The target is a cupin domain-containing protein from Microbacterium.

Target sequence: MTPDSPSARALHWRRALHLEPLPVESGWWAPRSRSDLPVTEGEDTLAAHNSIYYLLDAERPVNYWHRLASDDIHVLIEGGPVEYLLATDAGTIERHVLGTDLDAGEQPMVVCPAGTTKALRLMDPRGYALIGSVVTPGWAPDRVGFVAPTIPDEHRPVWLEPGTIAALTSPDTV

Starting minibinder sequence: MSREWRGTPEDRAEFRRLLREVARGPQTDELLERLMAAMDRLPNPRNVKNPEARRALAIHLARAGDWDAWLRSR

Structure prediction before any mutation:
């Protein structure tokens, strides 16, 4: 059997998992689980976790800059690789690659700590990536923001090409 | 305000009230915009200005607040 093209695999998953377009952040998603175990954070009661299926493909190859108040654990299910840019409170920016080629420095799991501003993009824009995402404590509508990071020029790493932050900023937030 | 994205208790309560209203009732353009205006008052800015994107986000946020209903319907 000839392997399916990336676009055929992406379309298969969008249909099989009933994925929907994700507003602002882009990509395709569907909810997968929500924990019945409650946790308390300040005055808030939250699920211990919730999780989604998340897909990037040629139509939606970027997960635009966003920030969650919870840890976000991403596990590659199929496809990739995916570039992650994580901007810390200290004004630094880190690069990680979600993928299965360990010799190339890829990792099949990327952990995005709470408060980190992150964006993702397919490394092959004609490829795809199906990702399991677990957010703990559980996601809530007032625990997300869509602000692109500010990286001072003196802290900008050499590998970060000019215009990258803008390219990963949602057109809906301008 | 590093990790302070919660806003005032009054702003948060109004946002959560409107989320429940959008989830329960007819999602008129007026109600969706009231929700988005309440979201704009929270300190972690969302800066969503495109009207169709604002409407889509409002519907998404309200539906995500009832994950159990969505999971049952899959």

Every structure and every effect on binding described here comes from a computational prediction, with nothing measured.

## Design 1

Leu57Ser + Trp70Asn ranks far worse than the template, the best design so far, which for now is the starting sequence. In binder helix 3, Leu57 packs against the target's Val24 and Phe146, which the small, polar serine only grazes. In helix 4, Asn70 still meets target Pro31, as tryptophan did. Lost hydrophobic packing is a plausible cause, though either substitution could be responsible.

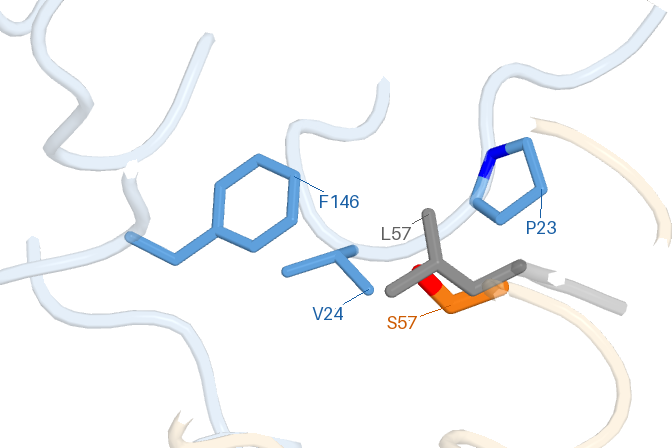
Leu57Ser beside target Pro23, Val24 and Phe146, with the old side chain gray, the new one orange and target residues blue. Throughout, dashed lines are the polar contacts of just the one model drawn; the text goes by what most predictions agree on, which may be fewer bonds.

## Design 2

Trp5Glu + Leu42Phe is a poorer predicted binder. Trp5, in the binder's opening loop, lies against target Arg67, Leu68, Ala69, Arg143 and Val144; glutamate trades all this for a salt bridge to Arg67. In the binder's middle loop, Leu42 brushes target Asp142, whereas Phe42 finds no lasting partner. The two effects cannot be separated.

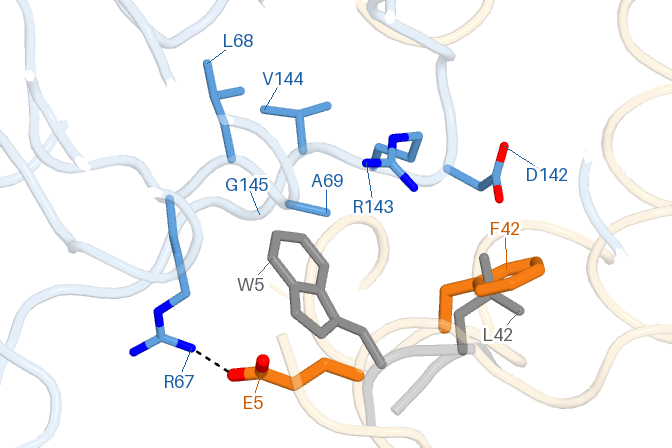
Trp5Glu + Leu42Phe with target Arg67 to Ala69 and Asp142 to Gly145.

## Design 3

Ser2Asn + Phe15Arg ranks about level with the template. Binder position 2 has no stable target contact either way. In helix 1, Arg15 gives up phenylalanine's packing on target Pro141 but forms a salt bridge with Asp142. The binder's Arg16 meanwhile loses its bridges to target Asp44 and Asp142, so gains and losses may cancel.

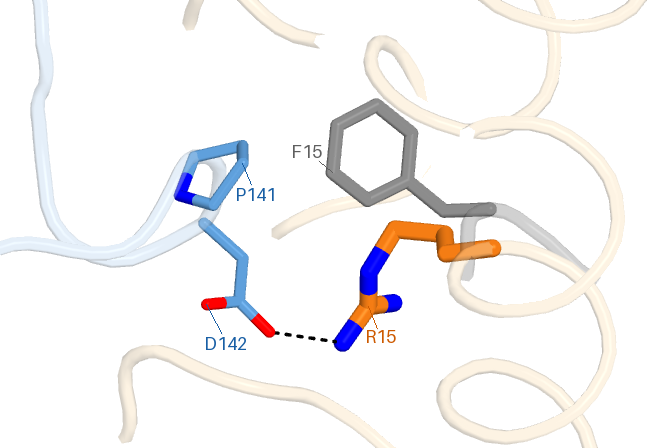
Phe15Arg next to target Pro141 and Asp142.

## Design 4

Ala53Asn is predicted to weaken binding. Ala53, in helix 3, rests on target Asp172, and asparagine keeps that contact and adds a hydrogen bond. However, the backbone hydrogen bond between the binder's Lys49 and Asp172 disappears. The larger side chain may disturb a close fit worth more than the new bond.

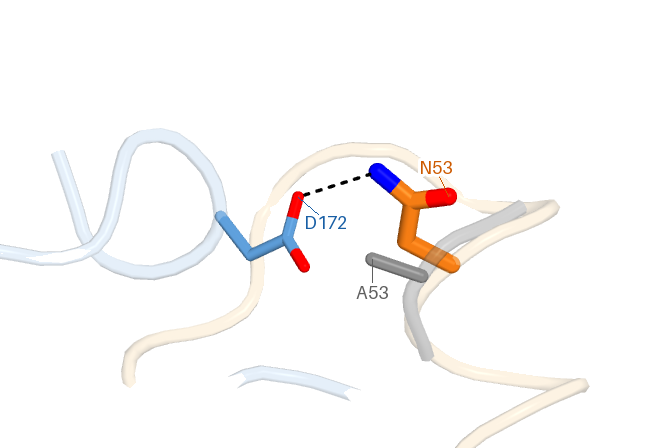
Ala53Asn and target Asp172.

## Design 5

Val48Ser is inferior by the score. Val48, in the middle loop, lightly touches target Val24, Asp172 and Thr173. Serine packs against Asp172 and hydrogen-bonds to its backbone, but the binder's Lys49 again loses its own bond there. Extra hydrogen bonds need not help when they replace an existing one.

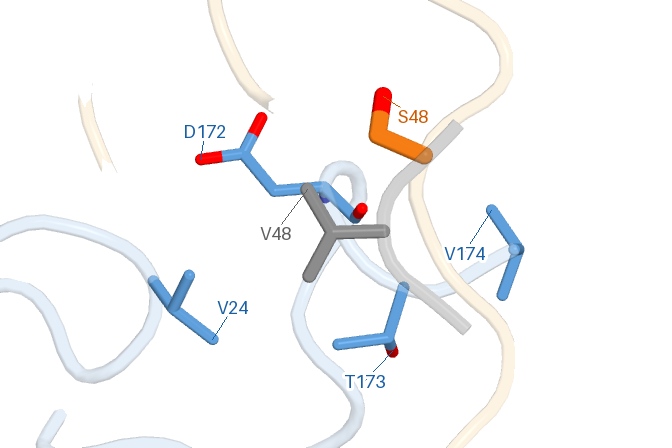
Val48Ser with target Val24 and Asp172 to Val174.

## Design 6

Val48Lys + Leu71Phe also ranks worse. Lys48 loses even valine's light contacts, while Phe71 in helix 4 covers the same target residues as leucine: Pro31, Arg32 and Ser33. The binder's Lys49 once more lets go of target Asp172. Both replacements for Val48 accompany that loss, hinting that valine helps position the loop, though Phe71 may share the blame.

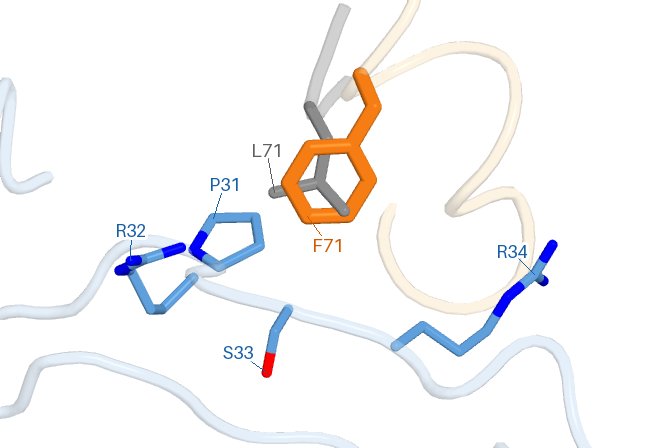
Leu71Phe against target Pro31 to Arg34.

## Design 7

Arg3Glu + Lys49Met gives a poorer predicted binder. Neither residue at binder position 3 holds on to the target. Met49 only skims target Asp172 and Thr173, without lysine's backbone bond. A side chain can influence a backbone bond by shifting its loop, but both substitutions also make the binder more negative, which may suit this acidic target poorly.

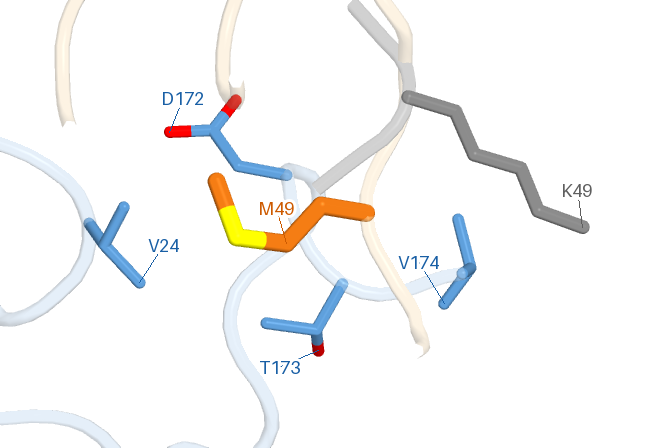
Lys49Met near target Val24 and Asp172 to Val174.

## Design 8

Ala53Tyr is predicted to weaken binding. Tyrosine packs on target Asp172 as alanine did, but the binder loses the Lys49 backbone bond and the contact between its His60 and target Leu22. With asparagine and tyrosine both faring worse, position 53 seems to need a small side chain.

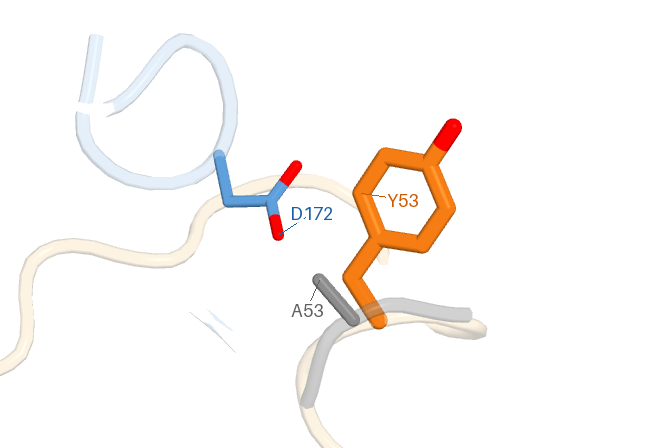
Ala53Tyr beside target Asp172.

## Design 9

Trp5Ile leaves the ranking essentially unchanged. Isoleucine keeps contact with target Arg67 and Ala69 but no longer reaches Leu68, Arg143 or Val144. Tryptophan's broad footprint apparently contributes less than its size suggests.

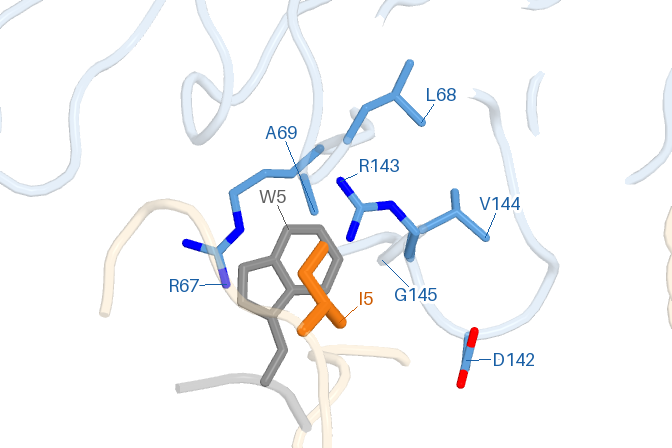
Trp5Ile with target Arg67 to Ala69 and Asp142 to Gly145.

## Design 10

Leu42Tyr + Leu57Phe is a far poorer predicted binder. Tyr42 just brushes target Asp142 and Phe57 packs on target Val24 and Phe146, much as the leucines did, so the contacts do not explain the drop. Both designs that replace Leu57 fall steeply, suggesting that its shape matters, but each carries a second substitution.

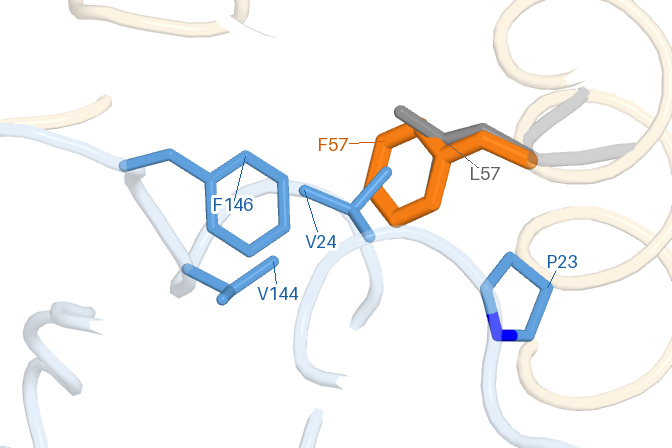
Leu57Phe among target Pro23, Val24, Val144 and Phe146.

## Design 11

Arg12Lys + Leu42Lys ranks worse. Lys12 preserves arginine's salt bridge from helix 1 to target Asp44. Lys42 reaches further than leucine, packing on target Asp142 and hydrogen-bonding to the backbone of Pro141 and Val144, while the binder's Trp5 loses part of its footprint. Holding a charged group against the backbone may cost more in lost hydration than it returns, though neither substitution is tested alone.

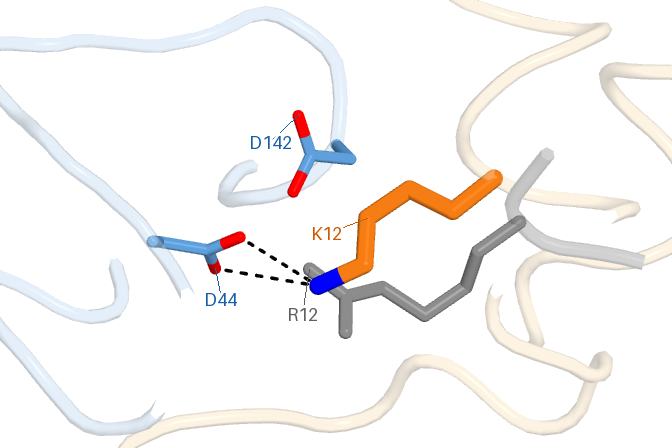
Arg12Lys with target Asp44 and Asp142.

## Design 12

Ala64Gly is far inferior by the score. Ala64, in helix 3, packs against target Trp139. With glycine, the binder adopts a different pose, and position 64 only grazes target Arg34. Removing the methyl group probably costs both a snug hydrophobic contact and some helix stability.

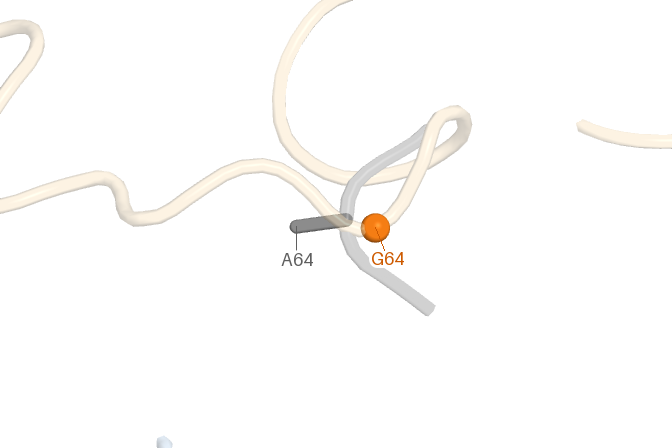
Ala64Gly, with the old binder laid onto the new pose and no target residue near enough to draw.

## Design 13

Trp5His makes no appreciable difference to predicted binding. Histidine holds none of tryptophan's contacts with the target patch around Arg67 and Arg143. This is further evidence that packing at binder position 5 is dispensable in this template.

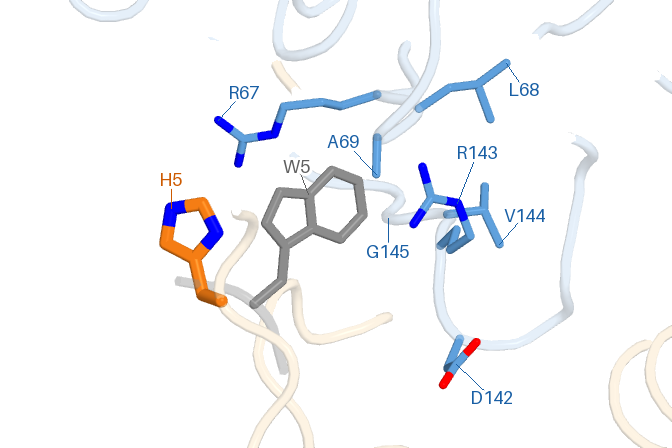
Trp5His near target Arg67 to Ala69 and Asp142 to Gly145.

## Design 14

Arg6Phe is predicted to strengthen binding and becomes the new template. Arg6, in the opening loop, has no steady partner, whereas phenylalanine packs on target Ala69 and Arg143. A flat ring suits both alanine's methyl group and the long arginine side chain, which may explain the gain. The binder's Met1 also picks up target Ala69, and its Trp67 reaches target Trp139.

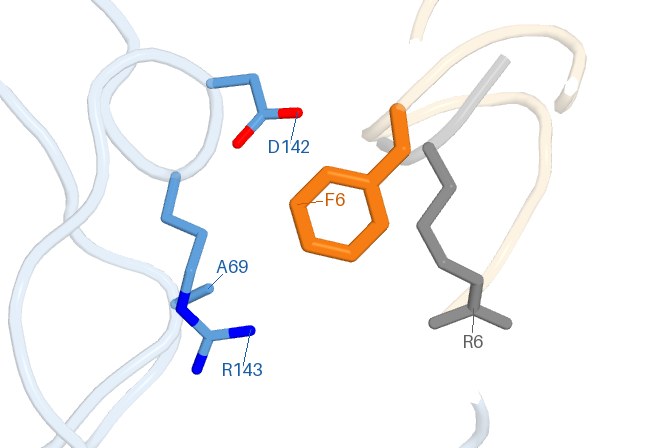
Arg6Phe with target Ala69, Asp142 and Arg143.

## Design 15

Trp5Phe ranks about the same as the new template and is not kept. The smaller ring loses target Leu68 but retains Arg67, Ala69, Arg143 and Val144. Binder position 5 remains tolerant with Phe6 beside it.

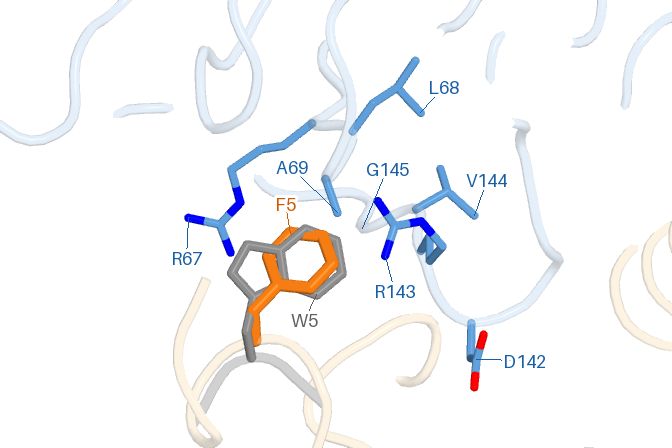
Trp5Phe against target Arg67 to Ala69 and Asp142 to Gly145.

## Design 16

Trp5Phe + Pro45Leu is a better predicted binder, and both substitutions enter the template. In the middle loop, Pro45 only skims target Val144, Gly145 and Phe146, while leucine packs against the Phe146 ring, a natural hydrophobic partner. Phe5 now lies on target Arg67, Gly145 and Val147, and the binder's Phe6 extends to target Arg67 and Val144. Since Trp5Phe alone was neutral, the gain points to Leu45, though it may depend on having Phe5.

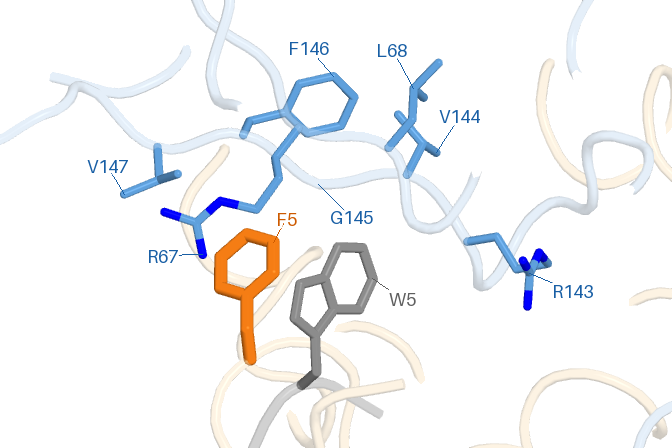
Trp5Phe with target Arg67, Leu68 and Arg143 to Val147.

## Design 17

Leu45Val + Asp68Trp ranks worse, so the template stands. The shorter Val45 still packs on target Phe146. In helix 4, Trp68 replaces aspartate's salt bridge to target Arg34 with plain packing, and the binder's Arg16 loses its bridge to target Asp44. The lost charge pairs are a possible cause, but valine may contribute too.

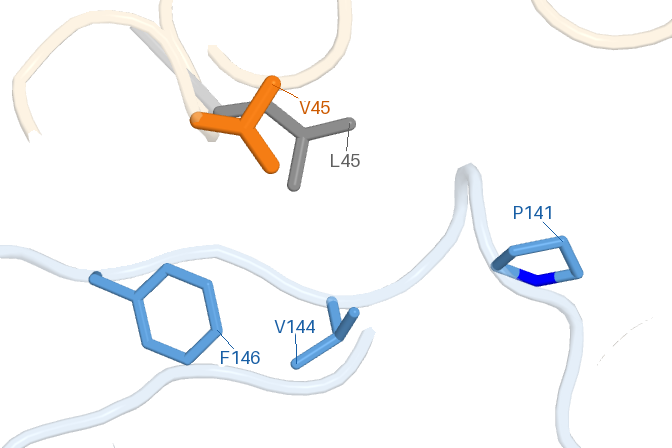
Leu45Val beside target Pro141, Val144 and Phe146.

## The best design

Design 16, carrying Trp5Phe + Arg6Phe + Pro45Leu, is the best overall. It ranks far better than the starting sequence, and its interface is predicted with confidence.

Final sequence: MSREFFGTPEDRAEFRRLLREVARGPQTDELLERLMAAMDRLPNLRNVKNPEARRALAIHLARAGDWDAWLRSR

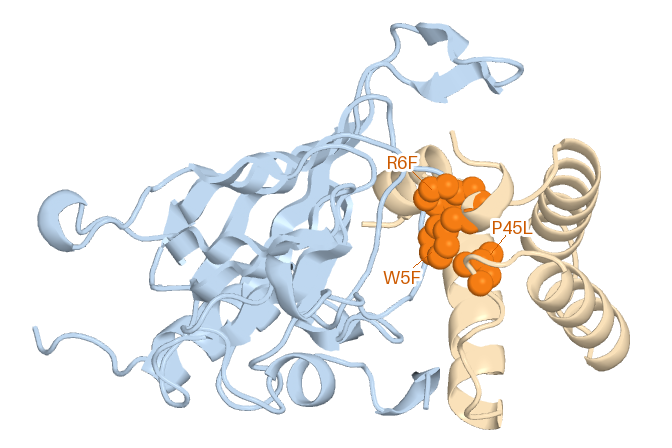
The final complex, with the target pale blue, the binder pale orange and side chains that differ from the start as orange spheres.

## What the target wants

The predictions favor a hydrophobic core from binder helices 3 and 4: Leu57 on target Val24 and Phe146, Leu61 and Ala64 on target Trp139, and Trp67, Trp70 and Leu71 around target Pro31. Of these, only Ala64 is tested alone, and its methyl group appears important. The gains come from adding nonpolar packing in loops, with an aromatic ring at binder position 6 against target Ala69 and Arg143, and leucine at 45 against target Phe146. Binder position 5 accepts several uncharged side chains.

Near target Asp172, the predictions favor keeping the binder's Val48, a small residue at 53 and the Lys49 backbone bond. The best design also keeps complementary charges, largely untested individually: binder Arg12 and Arg16 face target Asp44 and Asp142, binder Arg63 faces target Glu20, and binder Asp68 faces target Arg34.

The results argue against glycine at binder position 64, larger side chains at 53, and new hydrogen bonds that displace existing ones. Replacing Leu42 or Leu57 also looks risky, although that evidence comes only from paired substitutions.